The target is human neuroglobin: MERPEPELIRQSWRAVSRSPLEHGTVLFARLFALEPDLLPLFQYNCRQFSSPEDCLSSPEFLDHIRKVMLVIDAAVTNVEDLSSLEEYLASLGRKHRAVGVKLSSFSTVGESLLYMLEKCLGPAFTPATRAAWSQLYGAVVQAMSRGWDGE

The starting nanobody, numbered sequentially along its chain: EVQLVESGGGLVQPGGSLRLSCAASGFTFKIAAMSWVRQAPGKGLEWIGRIIMFGVTDYNPSLESLVTISRDNSKNTLYLQMNSLRAEDTATYYCARAKYRLGSSDVDYVDYWGQGTTVTVSS

Folding the sequences together gives this model.
Amino acid sequence: MERPEPELIRQSWRAVSRSPLEHGTVLFARLFALEPDLLPLFQYNCRQFSSPEDCLSSPEFLDHIRKVMLVIDAAVTNVEDLSSLEEYLASLGRKHRAVGVKLSSFSTVGESLLYMLEKCLGPAFTPATRAAWSQLYGAVVQAMSRGWDGE
Amino acid sequence: EVQLVESGGGLVQPGGSLRLSCAASGFTFKIAAMSWVRQAPGKGLEWIGRIIMFGVTDYNPSLESLVTISRDNSKNTLYLQMNSLRAEDTATYYCARAKYRLGSSDVDYVDYWGQGTTVTVSS
Repeated sequence: MERPEPELIRQSWRAVSRSPLEHGTVLFARLFALEPDLLPLFQYNCRQFSSPEDCLSSPEFLDHIRKVMLVIDAAVTNVEDLSSLEEYLASLGRKHRAVGVKLSSFSTVGESLLYMLEKCLGPAFTPATRAAWSQLYGAVVQAMSRGWDGE
Repeated sequence: EVQLVESGGGLVQPGGSLRLSCAASGFTFKIAAMSWVRQAPGKGLEWIGRIIMFGVTDYNPSLESLVTISRDNSKNTLYLQMNSLRAEDTATYYCARAKYRLGSSDVDYVDYWGQGTTVTVSS
């Protein structure tokens, strides 16, 4: 069974996607706790945030959170076949590389995604659901990794 | 620049166990999907299994009870544990990096191969 079970993904995402900004904020708060060096990469009007709390309250960063949650939603919508998203995801990878994000940081992003899902779902976040999300996320990162080709 | 170097092969008696290692370099190991593939003398390639990020594994059903794939991201190393070895497990064993896509579990999805390490199961 190489494919994630689509219904495990769809059911779990339904709960999260009702409050995407709230859950995306949980994801990014965890991300900055695990990898603080990512905070300086978020600059708006040539200014850096002084703390994760300052960043997470910024209107510009909240727009970024919304975009991230929409990308995840698109991956969930296409869970049975991501081929239509692969060029888009490669382009997204190139954009992240251009602003200085390391490919290895997407391991931390994945851990933060799984953490957020666990907090949202509690006991419903079963080992099977965790494995399904890891499979989907791994495929998304594989497509994004093309942005670092030639490194 | 991508390098995959297998080790741990050799002669082993039937019923024995063996752990193969693969040292990886030249790419971001911890996000990569990695596979083991073997080739018995005079036979085609046989996919053993794959491990992706966060430790999720998928195995060839005919081998699932005999093998365990694991990884240590801090050492950039992939492992294959084999138990209860039989003469038919004699083969060259290859470490491979996979072009991971949902549903991919075939040797056709390998983009880099190691040189292989030979396991001989014989009395």

All structures and binding outcomes here are computed predictions, and none has been measured.

## Round 1

Is K30E/F54G/K99R predicted to make the complex less stable? No, stability is about the same, and the starting design remains the current lead.

In CDR2, the F54 ring lies against target G110, E111, L114, S134 and Y137. Glycine gives all that up, making just a backbone hydrogen bond to target R130. In CDR1, E30 meets target S104 and S107 as lysine did, while R99 in CDR3 newly reaches target Q142. The nanobody shifts and trades one salt bridge for another, so gains may be offsetting losses.

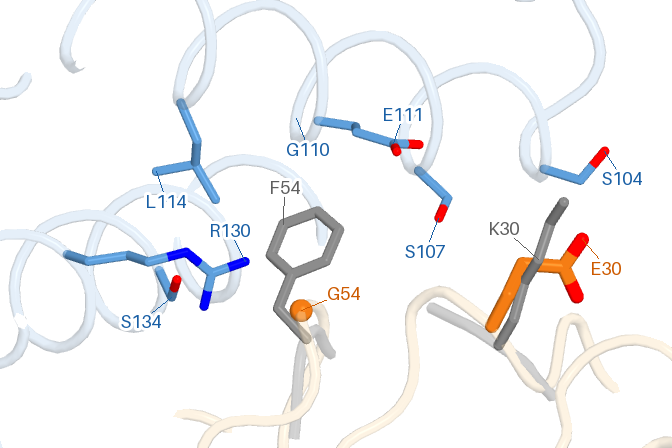
F54G and K30E with target S104, S107, L114 and R130, showing old side chains in gray, new ones in orange and target residues in blue. Only one of the repeated predictions is pictured each time, with dashes for its possible hydrogen bonds; the text follows the consensus of the predictions, so the two can differ.

## Round 2

Can you tell whether K30S/I52L/F54G improves or worsens predicted binding? It probably worsens it, so the lead stands.

S30 only grazes target S104 and S107, while L52 in CDR2 keeps target Q135 and adds S134. G54 again vacates the ring's patch. As the nanobody moves, its R101 loses a salt bridge to target E86. The missing ring is a plausible cost, though the mutations are not separated.

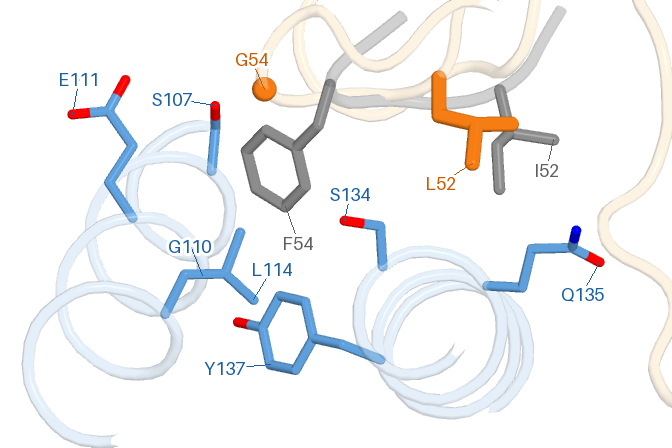
F54G and I52L with target L114, S134, Q135 and Y137.

## Round 3

Relative to the current lead, would T28I/K30E/M53W be expected to raise or lower binding? Lower it, most likely by a lot, and we discard it.

In the lead, T28 and K30 rest on target S104, and M53 fits against target S107 and Y137. The mutant cannot be placed reliably, so we have no new contacts to read. Perhaps a rigid tryptophan cannot fit where flexible methionine does.

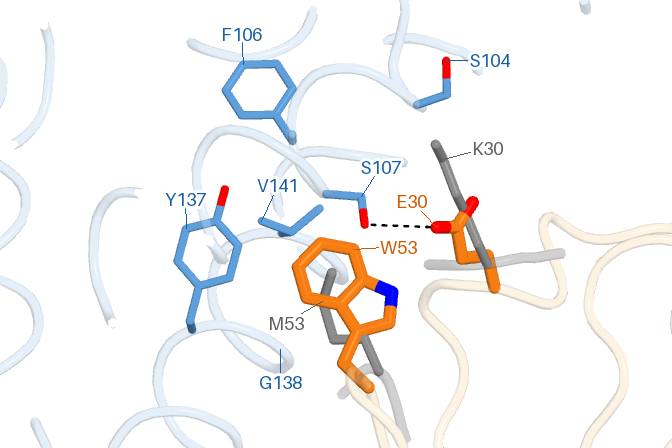
M53W and K30E with target S104, S107, Y137 and V141.

## Round 4

Does G103E destabilize the modelled association? No, it is about as stable as before, and the lead is unchanged.

This CDR3 glycine has no steady partner. Glutamate puts a negative charge near target D81, which ought to repel it. Elsewhere, binder D58 picks up target M1 and binder V56 leaves target Q135. The site may be exposed enough for water to soften the repulsion.

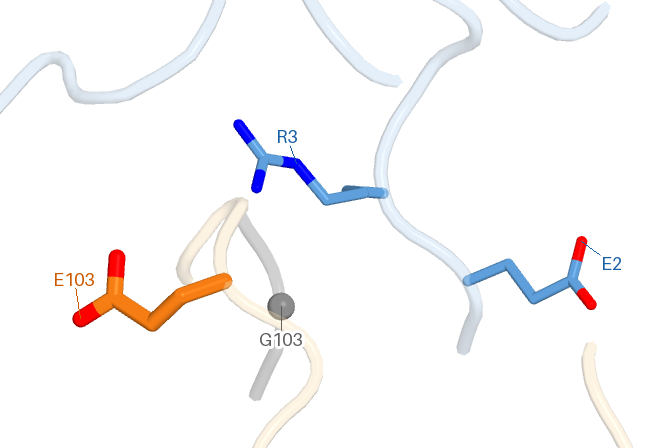
G103E with target E2 and R3.

## Round 5

Does K30S/I52L/D108Y improve or worsen predicted binding? It improves it, and all three mutations enter the current lead.

S30 eases away from target S104 and S107, and L52 keeps isoleucine's contact with target Q135. In CDR3, an aspartate with no steady partner becomes a tyrosine brushing target M1 and Q135. The nanobody resettles, bringing its T28, K99 and L102 onto target L103, Q142 and E86 respectively, while its Y100 loses a hydrogen bond to target Q135.

Round 2 shares K30S/I52L, so the difference lies in keeping F54, adding Y108, or both.

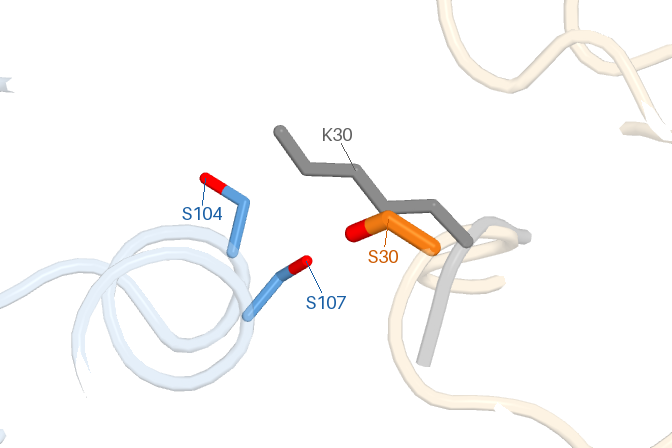
K30S with target S104 and S107.

## Round 6

Would you expect T28Y/S30N/G103K to raise or lower binding? The prediction falls sharply, so we keep the lead.

Y28 retains target L103 and S104 and adds a hydrogen bond to E151. N30 bonds to the backbone of target S104, and K103 leans on target S83. These look like gains, but binder M53 loses target S107, and binder R50 approaches the like charge of target R3. Those changes may outweigh the new hydrogen bonds, which must compete with water.

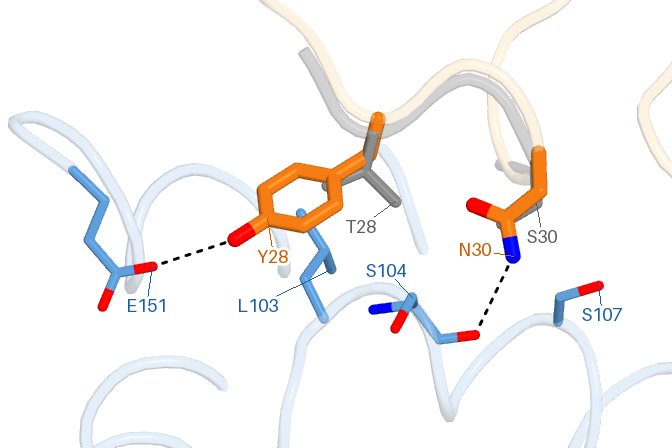
T28Y and S30N with target L103, S104, S107 and E151.

## Round 7

Does S30H/M53V/V107N make the computed association less stable? Yes, it does, and none of the three is kept.

H30 gains a firmer contact with target S107. However, short, branched V53 loses methionine's reach to target S107 and Y137 and only skims S134 and G138. In CDR3, N107 gives up valine's contact with target E2. Either loss could contribute.

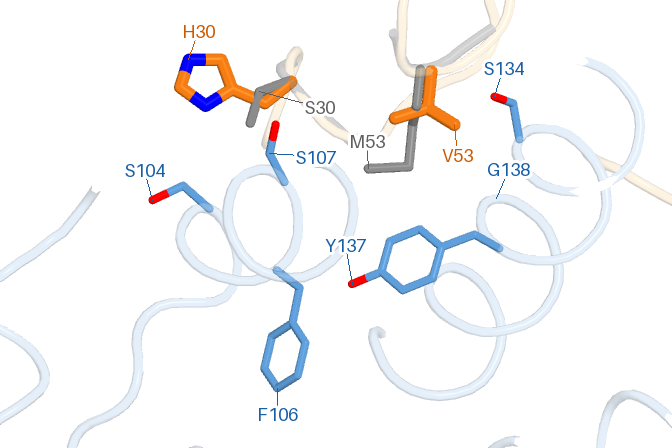
M53V and S30H with target S107, S134, Y137 and G138.

## Round 8

Is predicted binding better or worse with M53K/F54E/V107Y? Far worse, and the lead stays.

Before the change, M53 and F54 cover the target helices around S107, L114 and Y137, and V107 touches target E2. Afterwards, no dependable binding arrangement emerges. Burying two charges where hydrophobic side chains sat would mean stripping away their water, a likely penalty, although V107Y may share the blame.

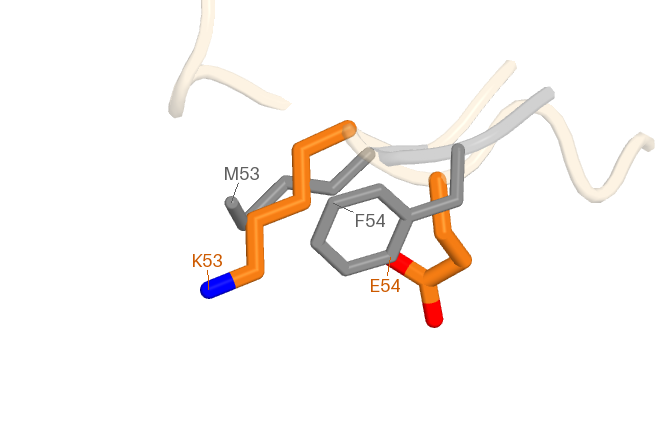
F54E and M53K, with the old binder laid onto the new pose and no target residue near enough to draw.

## Round 9

Should K99R/D106L raise or lower predicted binding relative to the current lead? It raises it slightly, and both mutations carry forward.

K99 already lies against target Q142; arginine keeps that contact and adds a hydrogen bond, a natural pairing for its guanidinium group. Further along CDR3, D106 has no steady partner, whereas leucine settles against target R3. Either gain could account for the small step.

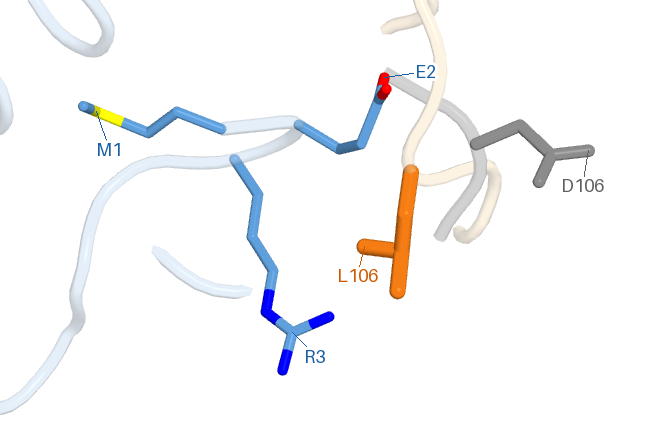
D106L with target M1, E2 and R3.

## Round 10

Does L106S make the modelled complex less stable? No, it becomes slightly more stable, and this is now the current lead.

Serine trades leucine's packing on target R3 for a light touch on E2 and R3. Meanwhile binder V107 gains target E2, and binder L102 gains target S83 while leaving A139. A polar side chain may suit these charged surroundings better than a purely hydrophobic one.

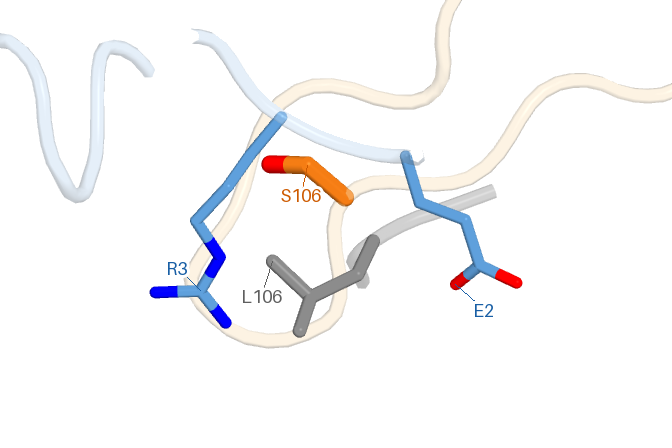
L106S with target E2 and R3.

## Round 11

Can you tell whether I31W/F54A/S104Y helps or hurts predicted binding? It hurts greatly, and we drop it.

In the lead, I31 in CDR1 nestles among target L103, S107 and V141, F54 covers its broad patch, and the binder's S104 grazes target E80 and D81. The mutant has no trustworthy placement. Crowding one hydrophobic site while emptying the other is a reasonable guess at the cause.

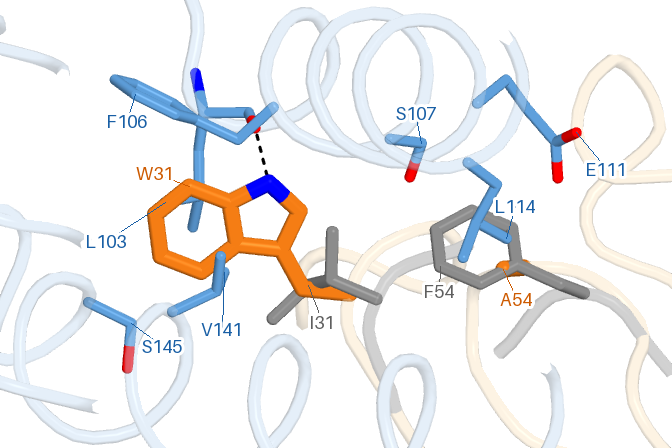
I31W and F54A with target L103, S107, L114 and V141.

## Round 12

Would A32F be expected to raise or lower binding? Lower it, most likely, so alanine stays.

A32 in CDR1 has no steady target contact. Phenylalanine reaches target Q142, and the backbone of binder I31 bonds to that residue too. But binder R99 loses both its packing and its hydrogen bond there, and binder Y100 loses its backbone bond. The ring seems to displace better partners for the polar glutamine.

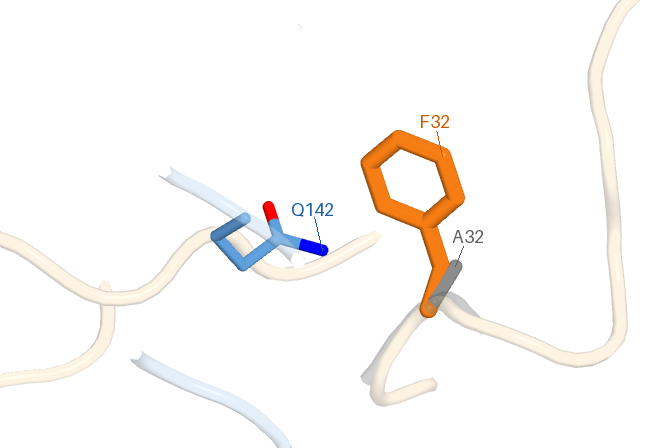
A32F with target Q142.

## Round 13

Is the association predicted to be less stable with V110F? Yes, slightly, and valine is retained.

Neither side chain at this CDR3 position steadily touches the target. With phenylalanine, binder Y100 and L102 gain hydrogen bonds to target Q135 and L82, while binder L102 and V107 lose target S83 and E2. The effect may come through loop shape; the contacts do not settle it.

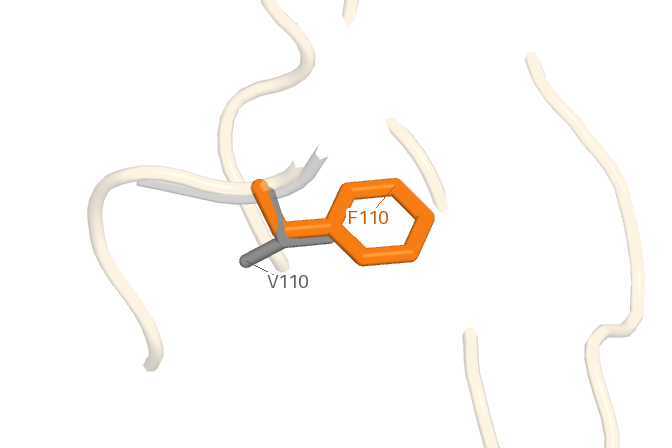
V110F, with no target residue near enough to draw.

## Round 14

Does S106Y improve or worsen computed binding? Neither; it looks neutral, and the lead keeps serine.

Where serine only skims the target, tyrosine lies against target R3, E80 and D81 and hydrogen-bonds to the backbone from V79 to L82. Yet binder R99 loses its bond to target Q142, and binder L102 and V107 lose target S83 and E2. A richer local network may simply be paid for elsewhere in the loop.

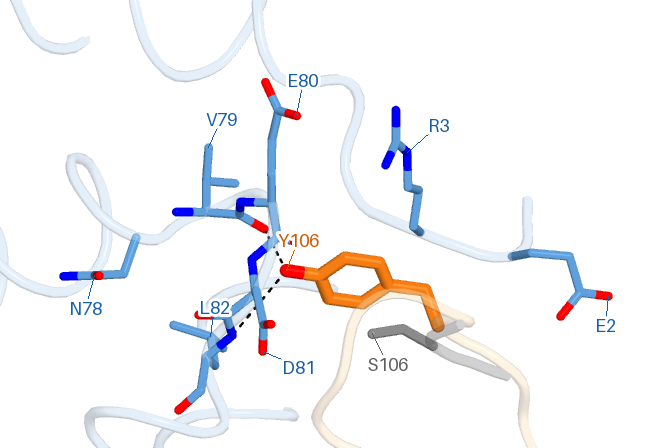
S106Y with target R3, V79, E80, D81 and L82.

## Round 15

Against the current lead, would you expect Y100L to raise or lower binding? Neither; predicted binding is about unchanged, so tyrosine remains.

Y100 in CDR3 rests on target A139 and bonds through its backbone to target Q142. Leucine loses the packing but keeps the bond, which needs no particular side chain. A few contacts elsewhere lapse too, without evident cost. The ring appears dispensable here.

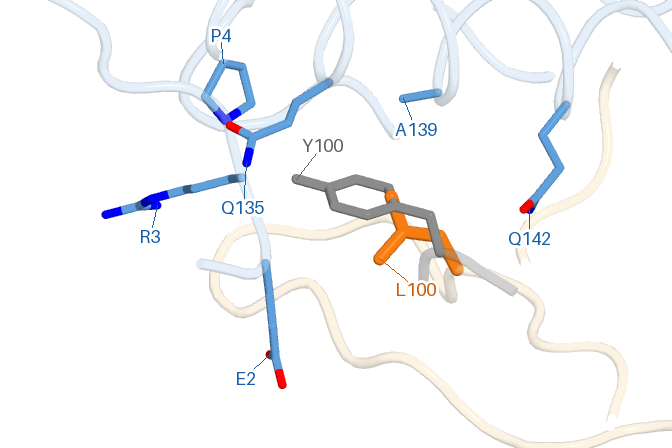
Y100L with target Q135, A139 and Q142.

## Round 16

Does S104Y/Y108L weaken the predicted association? No, stability is much the same, and the pair is not adopted.

Binder position 104 swaps a faint contact with target E80 and D81 for one with R3, and position 108 loses its slight touch on target Q135. Binder Y100 packs more widely, while binder F54 and R99 lose hydrogen bonds. Both mutated sites look peripheral, suggesting that the gain in round 5 need not depend on the Y108 ring itself.

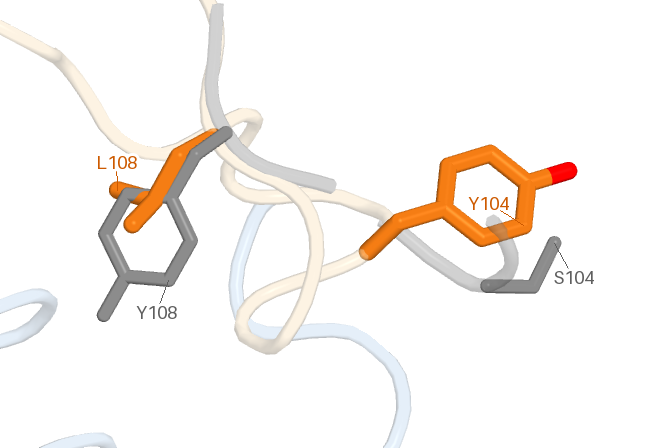
S104Y and Y108L, with the old binder laid onto the new pose and no target residue near enough to draw.

## Round 17

Can you say whether G103R/S104H/S106Y improves or worsens modelled binding? Neither; it comes out about level, and the lead holds.

R103 and H104, like their predecessors, only brush the target around D81. Y106 again spreads over target R3 and E80 and bonds to the backbone of V79. Binder R50 gains a salt bridge to target E2, but binder L102 leaves target L82 and S83. Once more, CDR3 seems to exchange contacts without net benefit.

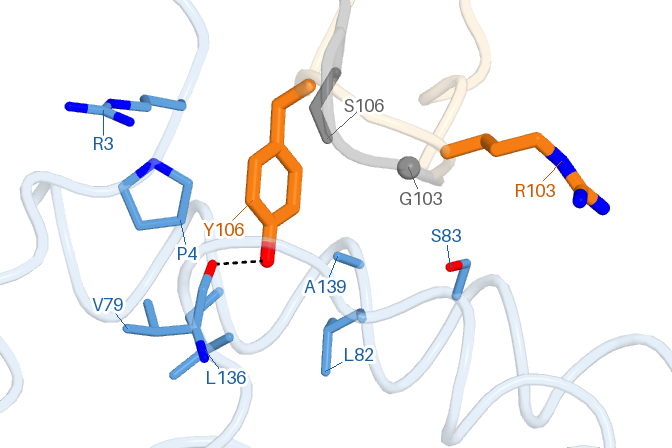
S106Y and G103R with target R3, P4, V79, L82 and S83.

## What the predictions favor

The best design is the lead from round 10, carrying K30S/I52L/K99R/D106S/D108Y: EVQLVESGGGLVQPGGSLRLSCAASGFTFSIAAMSWVRQAPGKGLEWIGRILMFGVTDYNPSLESLVTISRDNSKNTLYLQMNSLRAEDTATYYCARARYRLGSSSVYYVDYWGQGTTVTVSS

It is predicted to bind far better than the starting nanobody, with a confidently modelled interface.

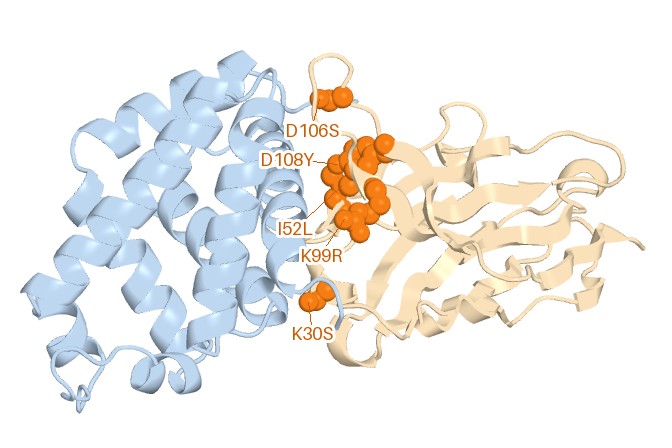
The final complex, with the target pale blue, the binder pale orange and the side chains that differ from the start as orange spheres.

The predictions favor hydrophobic side chains fitted to the target's helices: binder I31 against target L103 and V141, flexible M53 against target S107 and Y137, and aromatic F54 across target G110, L114 and Y137. Every design replacing I31 or M53 fares worse, though always with other mutations present. Losing F54 is tolerated in only one combination.

In CDR3, they favor hydrogen bonds to target Q142 from the binder's R99 and Y100 backbone, with binder L102 against target L82, S83 and E86, and binder V107 against target E2. An uncharged polar residue suits binder position 106, where serine does as well as tyrosine. The binder's side chains at 100, 103, 104 and 108 allow some variety.

The changes to avoid, on these predictions, are charges at binder positions 53 and 54, large changes of size at 31 and 53, a bulky ring at 32 and, less strongly, one at 110. Added contacts are worth little when they cost the binder those it already has.